The target is mitochondrial ATP synthase subunit s from Polyneoptera.

Target sequence: MNIPRITYYSRRHFWAWLNIVWNRVDNDRIQEVGPDLACAEWLMRNGALVKWAGKADYLKDYDSLKEGEGKGGYYIEEIDATEASIMHVGFPHFHGCKHIKKIKLQRCSNVEDKALKSLEILKNSLQHLQVISCGNVTDKGVKSLTTLVNLETLLLYDLPEVKCCKDCALILQESLPKCQVDYRVTEHPHKRYHSTADCPQDTPEKKTNIRE

Starting minibinder: DDEEEKKQMMRIGLRNRDDLRRFKRNMRRFLEFHGRLNEEDKEEIKEIIELLKELLKDDDEELIERLIEKVFEFFEKQGFDFDDDDRRRRRRRR

In silico complex, binder last:
């Protein structure tokens, strides 16, 4: 039928298949070191940065992570998943992590609607969420965030597969009245972007140069 | 058959330079952040990373085939299932 779709399918299916290995839940490891350290290992092997509760800096290497190896006292508080390869298959690692307050999902190509829905595991602790430039997130994924009743801030920006972001923002505001929902729809001071009745598509235009 | 299909998909990916760089980066992170690797596993991953480095220098069909065999051998040992789920369910019923 579609020759370009067959070529695209082959490349995406290869990486989707292989990414499962990086992401699969390791129950033996969770039993060995507890949920927070096992979750941190999952996050960091997928390129995310983790910050322990009570610490000022994000962990950047395994030696720093190993300092937390041992029972008790080390709890994930913040996650920066910029360009991380995490996918919904790995999100069950969040079970048992009771202190995660802040997550940034920026340019996470393997994050889609199932992954966003799985964040409900963290509904009792998650207070700050950013979802930025995640190309496979749709209206359904954004609307699934209504379960995160403890959210204080929610930033949504540059989500090209969300068709009706005004509708999404209204639903989120109604469901999460305490949350400051920031769906960036206007960011360019010299140009106004028009949306249809319910689908704005404004994104902030800032320095987007990639390093690595 | 599913294994052979996956090997063919991998051959396509290994000829793409961006995919090669991504694969090498993921293998390095797996080596660094997988808390249950013994020394033999670490050496196998290091060998895979070295083959990926060589492929980034020169496209070599024999290196591609060698890399595919090592990758499949390693991940099969790690418990990744290459078989079709339907075929596995058929064998359990019998």
């Amino acid at each position: 039928m579609n020759i370009p779709r067959i070529t695209y399918y082959s490349r995406r299916h290869f990486w989707a298949w292989l990414n499962i290995v990086w992401n699969r839940v390791d129950n033996d490891r969770i039993q060995e070191v507890g949920p927070d350290l096992a979750c941190a290992e999952w996050l960091m092997r997928n390129g995310a940065l983790v910050k322990w509760a009570g610490k000022a800096d994000y962990l950047k290497d395994y030696d720093s992570l190993k300092e937390g190896e041992g029972k008790g006292g080390y709890y994930i508080e913040e996650i920066d998943a910029t360009e991380a390869s995490i996918m919904h298959v790995g999100f069950p690692h969040f079970h048992g992590c009771k202190h995660i307050k802040k997550i940034k999902l920026q340019r996470c190509s393997n994050v889609e609607d199932k992954a966003l829905k799985s964040l409900e595991i963290l509904k009792n602790s998650l207070q700050h969420l950013q979802v930025i430039s995640c190309g496979n997130v749709t209206d359904k994924g954004v609307k699934s965030l209504t379960t995160l009743v403890n959210l204080e801030t929610l930033l949504l920006y540059d989500l090209p597969e969300v068709k009706c972001c005004k509708d999404c923002a209204l639903i989120l505001q109604e469901s999460l009245p305490k949350c400051q929902v920031d769906y960036r729809v206007t960011e360019h001071p010299h140009k106004r972007y028009h949306s249809t009745a319910d689908c704005p598509q404004d994104t902030p235009e800032k320095k987007t140069n990639i390093r690595e | 058959d599913d294994e052979e299909e996956k090997k063919q998909m991998m051959r396509i990916g290994l000829r793409n330079r961006d995919d090669l760089r991504r694969f090498k980066r993921n293998m390095r992170r797996f080596l660094e952040f997988h808390g249950r690797l013994n020394e033999e596993d670490k050496e196998e991953i290091k060998e895979i990373i070295e083959l990926l480095k060589e492929l980034l220098k020169d496209d070599d069909e024999e290196l591609i085939e060698r890399l595919i065999e090592k990758v499949f051998e390693f991940f099969e040992k790690q418990g990744f299932d290459f078989d079709d789920d339907d075929r596995r369910r058929r064998r359990r019923r019998r």

All structures and outcomes here are computed predictions, not experimental measurements.

## Variant 1

Which direction does binding move with the binder substitutions K6M, F23M and R29P?

Result: Sharply downward, in the prediction. No reliable pose emerges, so the starting design remains the incumbent, the best so far. There, K6 lies against target W17, F23 against target W15, L18 and W22, and R29 against target R45, N46 and G47. Proline may disrupt helix 2, but its effect is not isolated.

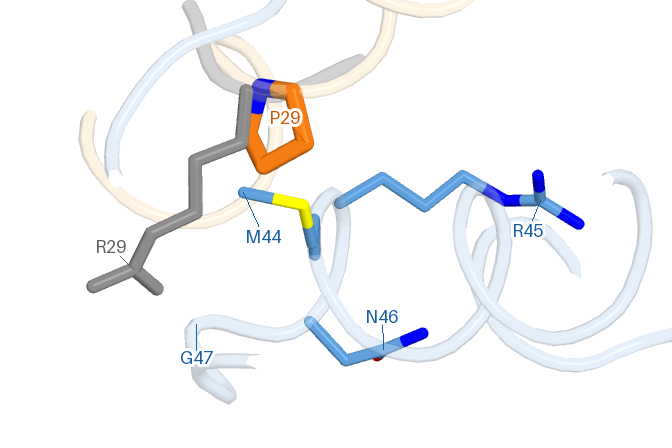
R29P overlaid on the earlier pose near target M44, R45, N46 and G47, with the old side chain gray, the new one orange and target residues blue. In every panel, a dashed line is a polar contact in that particular model; some don't hold up in repeat predictions, and the text doesn't count them.

## Variant 2

Do M27Q, R36E and F82Y confer improved recognition of the target?

Result: No, predicted recognition worsens greatly, and the binder cannot be placed reliably. In the incumbent, M27 meets target W22, F82 meets target W17, and R36 forms a salt bridge with target D26. Charge reversal and added polarity beside the tryptophans could both hurt.

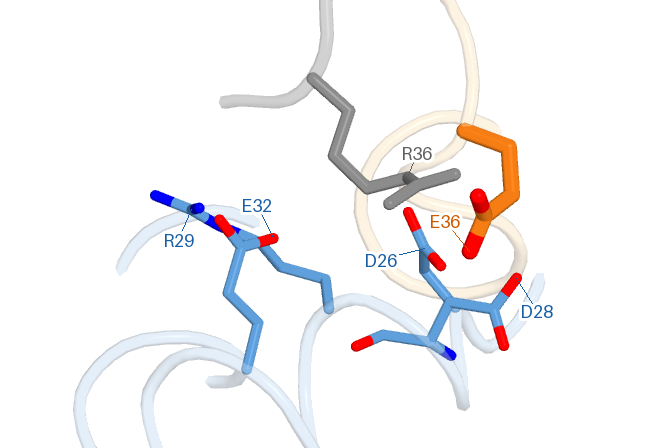
R36E overlaid on the earlier pose near target D26, D28, R29 and E32.

## Variant 3

Is the N16S variant better, worse or the same as the incumbent for binding?

Result: About the same, as modelled, and it is not kept. Both asparagine and serine in this loop only graze target R11, so little seems at stake.

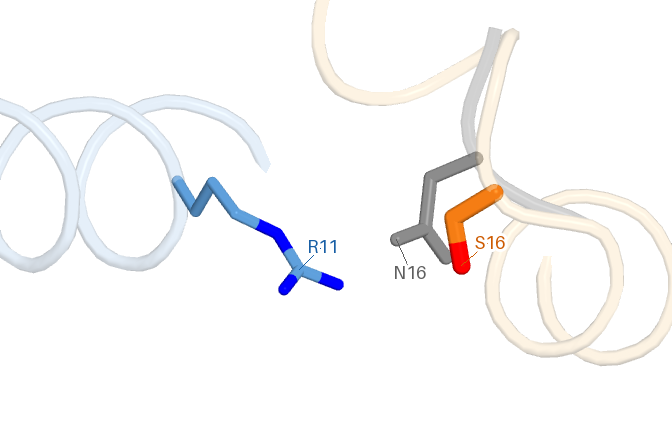
N16S beside target R11.

## Variant 4

If the incumbent acquires R29L, which direction does binding move?

Result: Upward, by prediction, making this the new incumbent. On helix 2, leucine keeps arginine's contact with target R45 but not with N46 or G47. Removing a positive charge beside R45 plausibly helps. The binder shifts, bringing V71 onto target F14 and F75 onto target W17, while K6 leaves W17 and R22 leaves target W15.

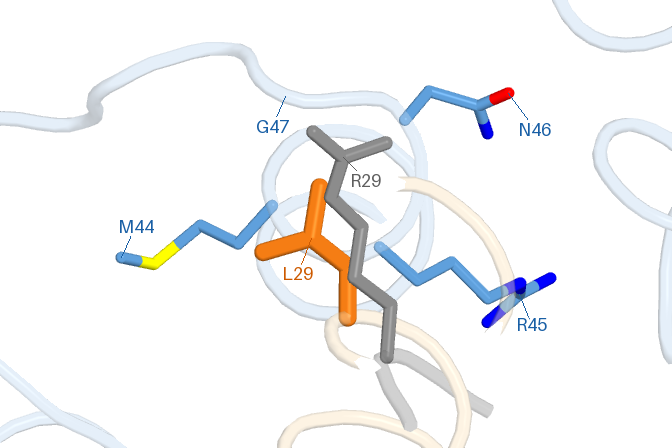
R29L beside target M44, R45, N46 and G47.

## Variant 5

Suppose N26R is introduced. What happens to binding?

Result: It is predicted to weaken. Like asparagine, arginine at this helix 2 position contacts target W22 and hydrogen-bonds to target S85. Its bulk may force the accompanying shift, in which binder E32 loses its hydrogen bond to the target Y62 backbone.

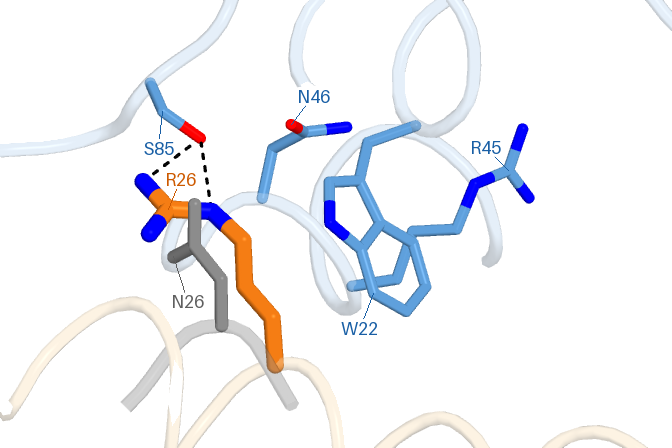
N26R among target W22, R45, N46 and S85.

## Variant 6

Which direction does binding move with N26Y, F33W, D81L and F82W?

Result: Steeply downward, as computed, with no dependable pose. Beforehand, N26 contacts target W22 and S85, F33 nestles among target M44, R45, D61, Y62 and L65, and both F82 and the D81 backbone engage target W17. Larger rings may crowd these sites, though no single substitution can be blamed.

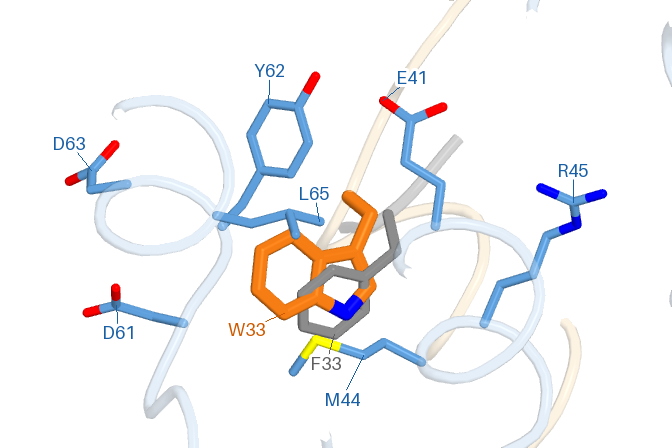
F33W overlaid on the earlier pose near target M44, R45, D61, Y62 and L65.

## Variant 7

Does H34F improve recognition of the target?

Result: No, predicted recognition is far worse, and the pose becomes uncertain. The binder's loop histidine only brushes target R45, so its contacts do not explain the loss.

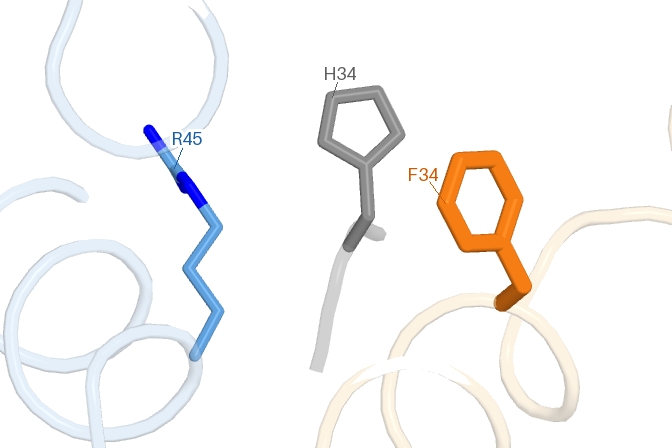
H34F overlaid on the earlier pose near target R45.

## Variant 8

Is binding better, worse or the same with G35P, I45L, D85Y and R89V?

Result: Better, by prediction, and all four are carried forward. On helix 5, Y85 reaches target W17 and I20, where aspartate had no lasting contact, and V89 skims target H13. P35 settles against target R29, while position 45 stays off the interface. Binder L20 and L52 gain target W15, although R36 loses its salt bridge. Added hydrophobic packing may explain the gain, but no substitution is tested alone.

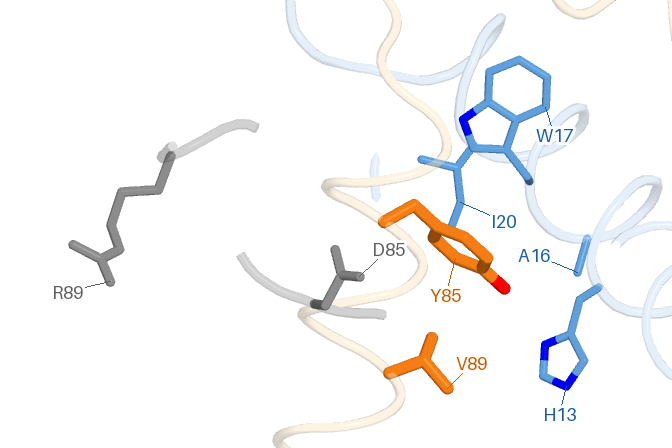
D85Y and R89V near target H13, A16, W17 and I20, with the old binder overlaid on the new pose.

## Variant 9

If the incumbent acquires I12E, which way does binding move?

Result: Downward, in the prediction. On helix 1, I12 holds target W15 through packing and a backbone hydrogen bond. Glutamate gives up both and meets target T7, while binder L20 also leaves W15. A charged side chain probably suits this ring poorly.

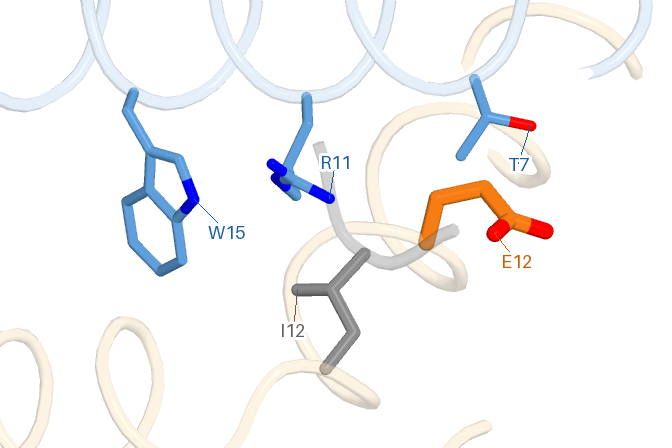
I12E near target T7, R11 and W15.

## Variant 10

Suppose K6F is introduced. What happens to binding?

Result: It is expected to weaken greatly. Phenylalanine on helix 1 reaches target F14 and W17, where lysine had no stable contact. However, the binder shifts, and its R11 and I12 lose their backbone hydrogen bonds to target R11 and W15. The new packing seems to cost more than it supplies.

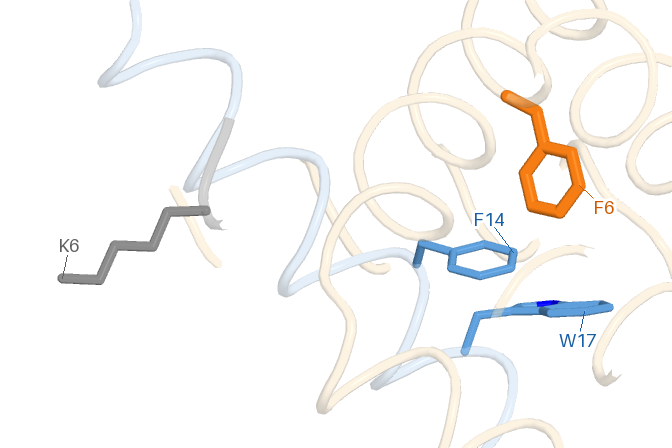
K6F near target F14 and W17, with the old binder overlaid on the new pose.

## Variant 11

Which direction does binding move with H34F in the present incumbent?

Result: Far downward, as modelled, again without a trustworthy pose. H34 has no persistent target contact here, so the interface offers no explanation.

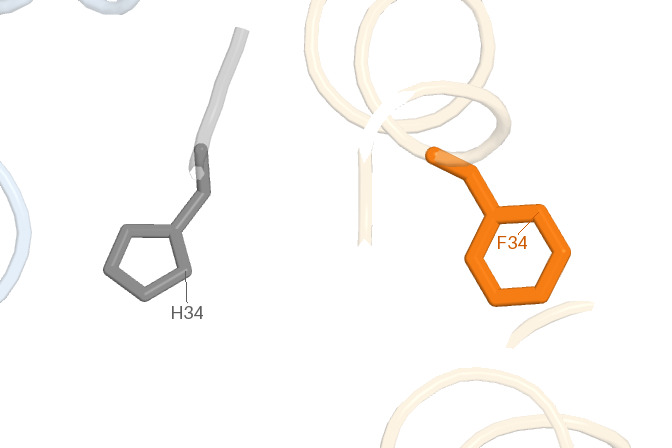
H34F overlaid on the earlier pose, with no target residue close enough to draw.

## Variant 12

Do I12E, R22E and H34F confer improved recognition?

Result: No, computed recognition worsens greatly. In a shifted pose, E22 gains target W15 and F34 gains target R45, but position 12 releases W15. I12E and H34F are each unfavorable alone, so the role of R22E is unclear.

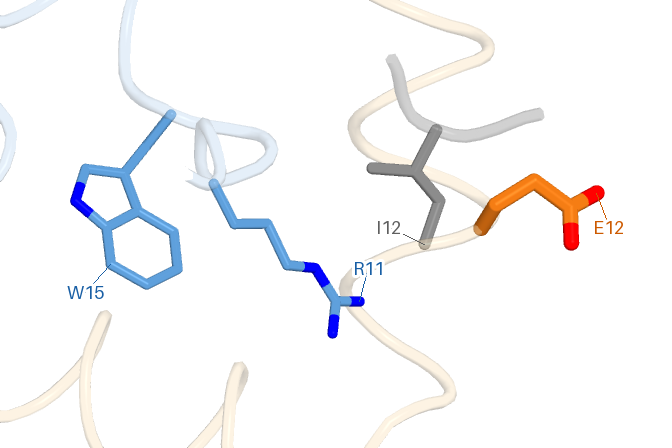
I12E near target R11 and W15.

## Variant 13

Is binding better, worse or the same with F30G, P35G and D59P?

Result: Better, as predicted, and this becomes the incumbent. The restored G35 makes a backbone hydrogen bond to target R29, replacing proline's packing. Position 30 on helix 2 has only marginal contact before and after, and loop position 59 has nothing lasting. Binder R25 gains hydrogen bonds to target S85 and the N46 backbone, while I12 and F23 lose packing on target W15 and W22, respectively. Helix 2 may seat better, but the credit cannot be divided.

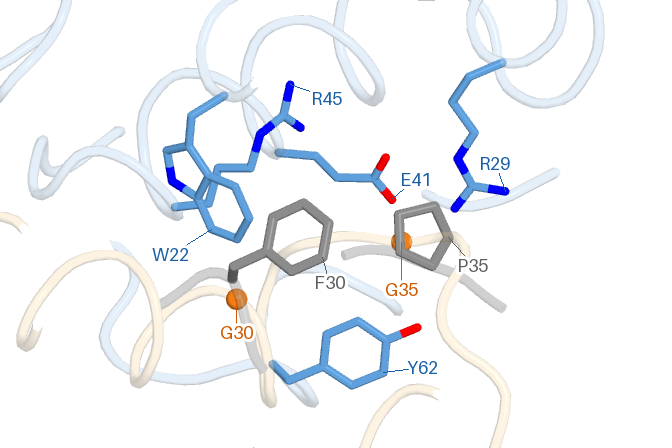
P35G and F30G near target W22, R29, E41, R45 and Y62.

## Variant 14

If the incumbent acquires E76Y, where does binding move?

Result: Essentially nowhere, by prediction, so E76 stays. This helix 4 position trades a salt bridge with target R5 for packing against target M1, apparently an even exchange.

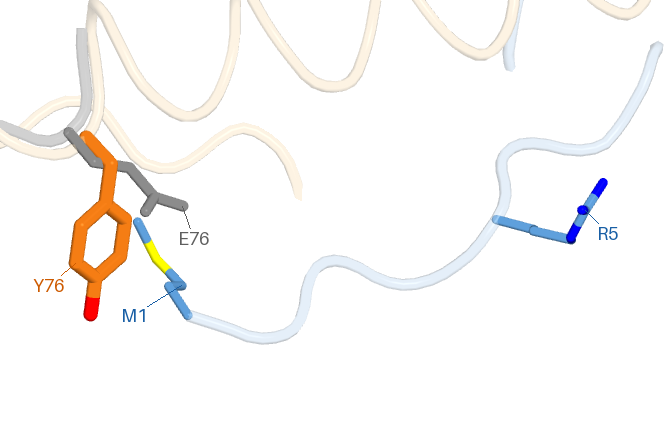
E76Y near target M1 and R5.

## Variant 15

Suppose R22E, H34F and R87L are introduced. What happens to binding?

Result: It is predicted to weaken severely. H34 now rests on target W22, which F34 only grazes. Position 22 remains peripheral and position 87 uninvolved. The pose shifts, breaking the hydrogen bonds recently gained by binder R25 and G35. Its earlier results make H34F the leading suspect.

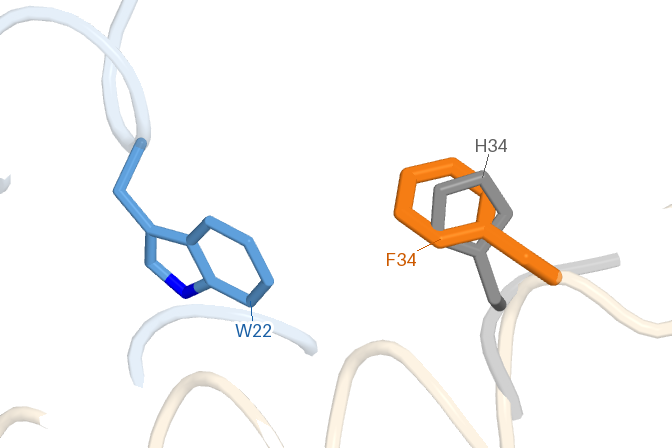
H34F beside target W22, with the old binder overlaid on the new pose.

## Variant 16

Which direction does binding move with E65N, F80W and R90Y?

Result: Modelled binding stays roughly flat, and the incumbent stands. N65 loses a salt bridge with target R11, W80 keeps the loop's contacts with target V21 and R24, and Y90 exchanges a hydrogen bond to target S10 for bonding and packing with target H13. Gains and losses may cancel.

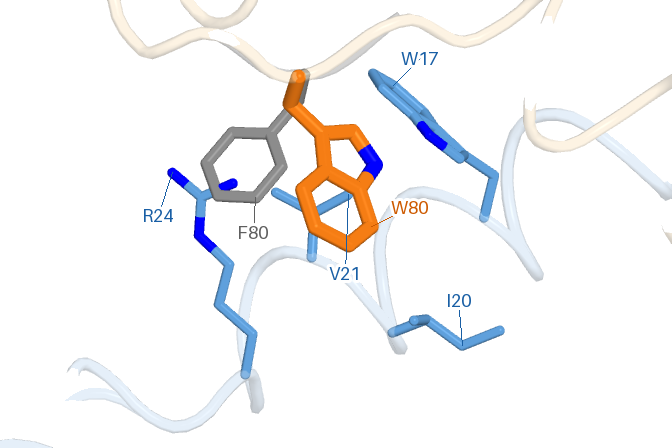
F80W near target W17, I20, V21 and R24.

## Variant 17

Do G13E, I64W and F82M improve recognition?

Result: No, predicted recognition is much worse, with no credible pose. In the incumbent, G13 lies at the edge of target R11, R12 and W15, I64 contacts W15, and F82 fits among target I6, H13, F14 and W17. Crowding around W15 or losing the F82 ring could be responsible.

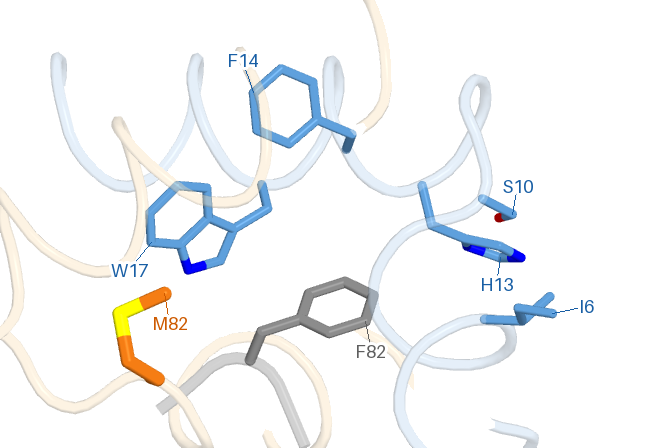
F82M near target I6, S10, H13, F14 and W17.

## Variant 18

Is binding better, worse or the same with K6F in the present incumbent?

Result: Far worse, as computed. Unlike lysine, F6 engages target W17, but the pose shifts again. Binder R11 and I12 lose their backbone hydrogen bonds and L20 leaves target W15, suggesting the same poor trade as before.

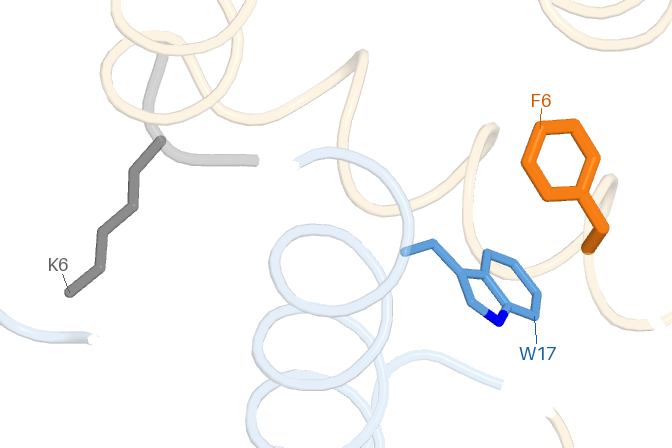
K6F beside target W17, with the old binder overlaid on the new pose.

## The resulting design

The best design overall is variant 13: DDEEEKKQMMRIGLRNRDDLRRFKRNMRLGLEFHGRLNEEDKEELKEIIELLKELLKDPDEELIERLIEKVFEFFEKQGFDFDDYDRRVRRRRR

It carries R29L, F30G, I45L, D59P, D85Y and R89V, with position 35 back to glycine. Its predicted binding is far better than the start's, and its interface is modelled with confidence.

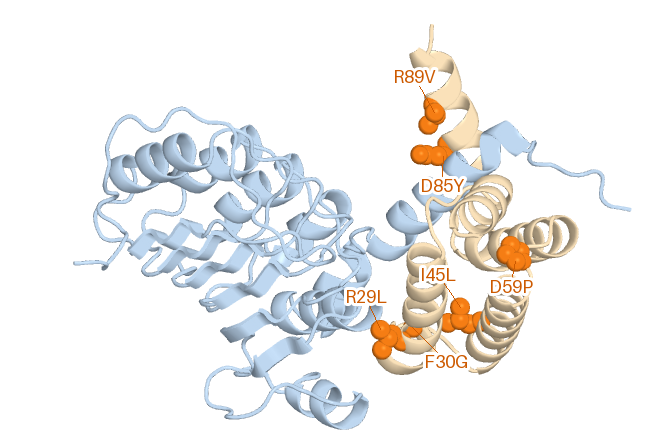
The final complex, with the target pale blue, the binder pale orange and side chains that differ from the start as orange spheres.

## What this target wants

The predictions favor hydrophobic cover for the target's aromatic helix. Binder L14, L20, F23, L52, I64 and L67 surround target W15, while V71, F72, F75, F82 and Y85 gather around target W17. Nearby, binder F33 sits against target M44, Y62 and L65, and leucine is preferred to arginine at binder position 29, beside target R45.

The favored design also has polar anchors: R25 and N26 bond to target S85, R36 pairs with target D26, and the backbone at positions 11, 12 and 35 bonds to target R11, W15 and R29. Binder positions 16 and 76 tolerate the substitutions tried, as do 65, 80 and 90 together.

The predictions favor keeping I12, N26 and H34, and avoiding I12E, N26R, H34F and K6F. An extra aromatic contact appears to be a poor bargain when it moves the binder off its existing hydrogen bonds.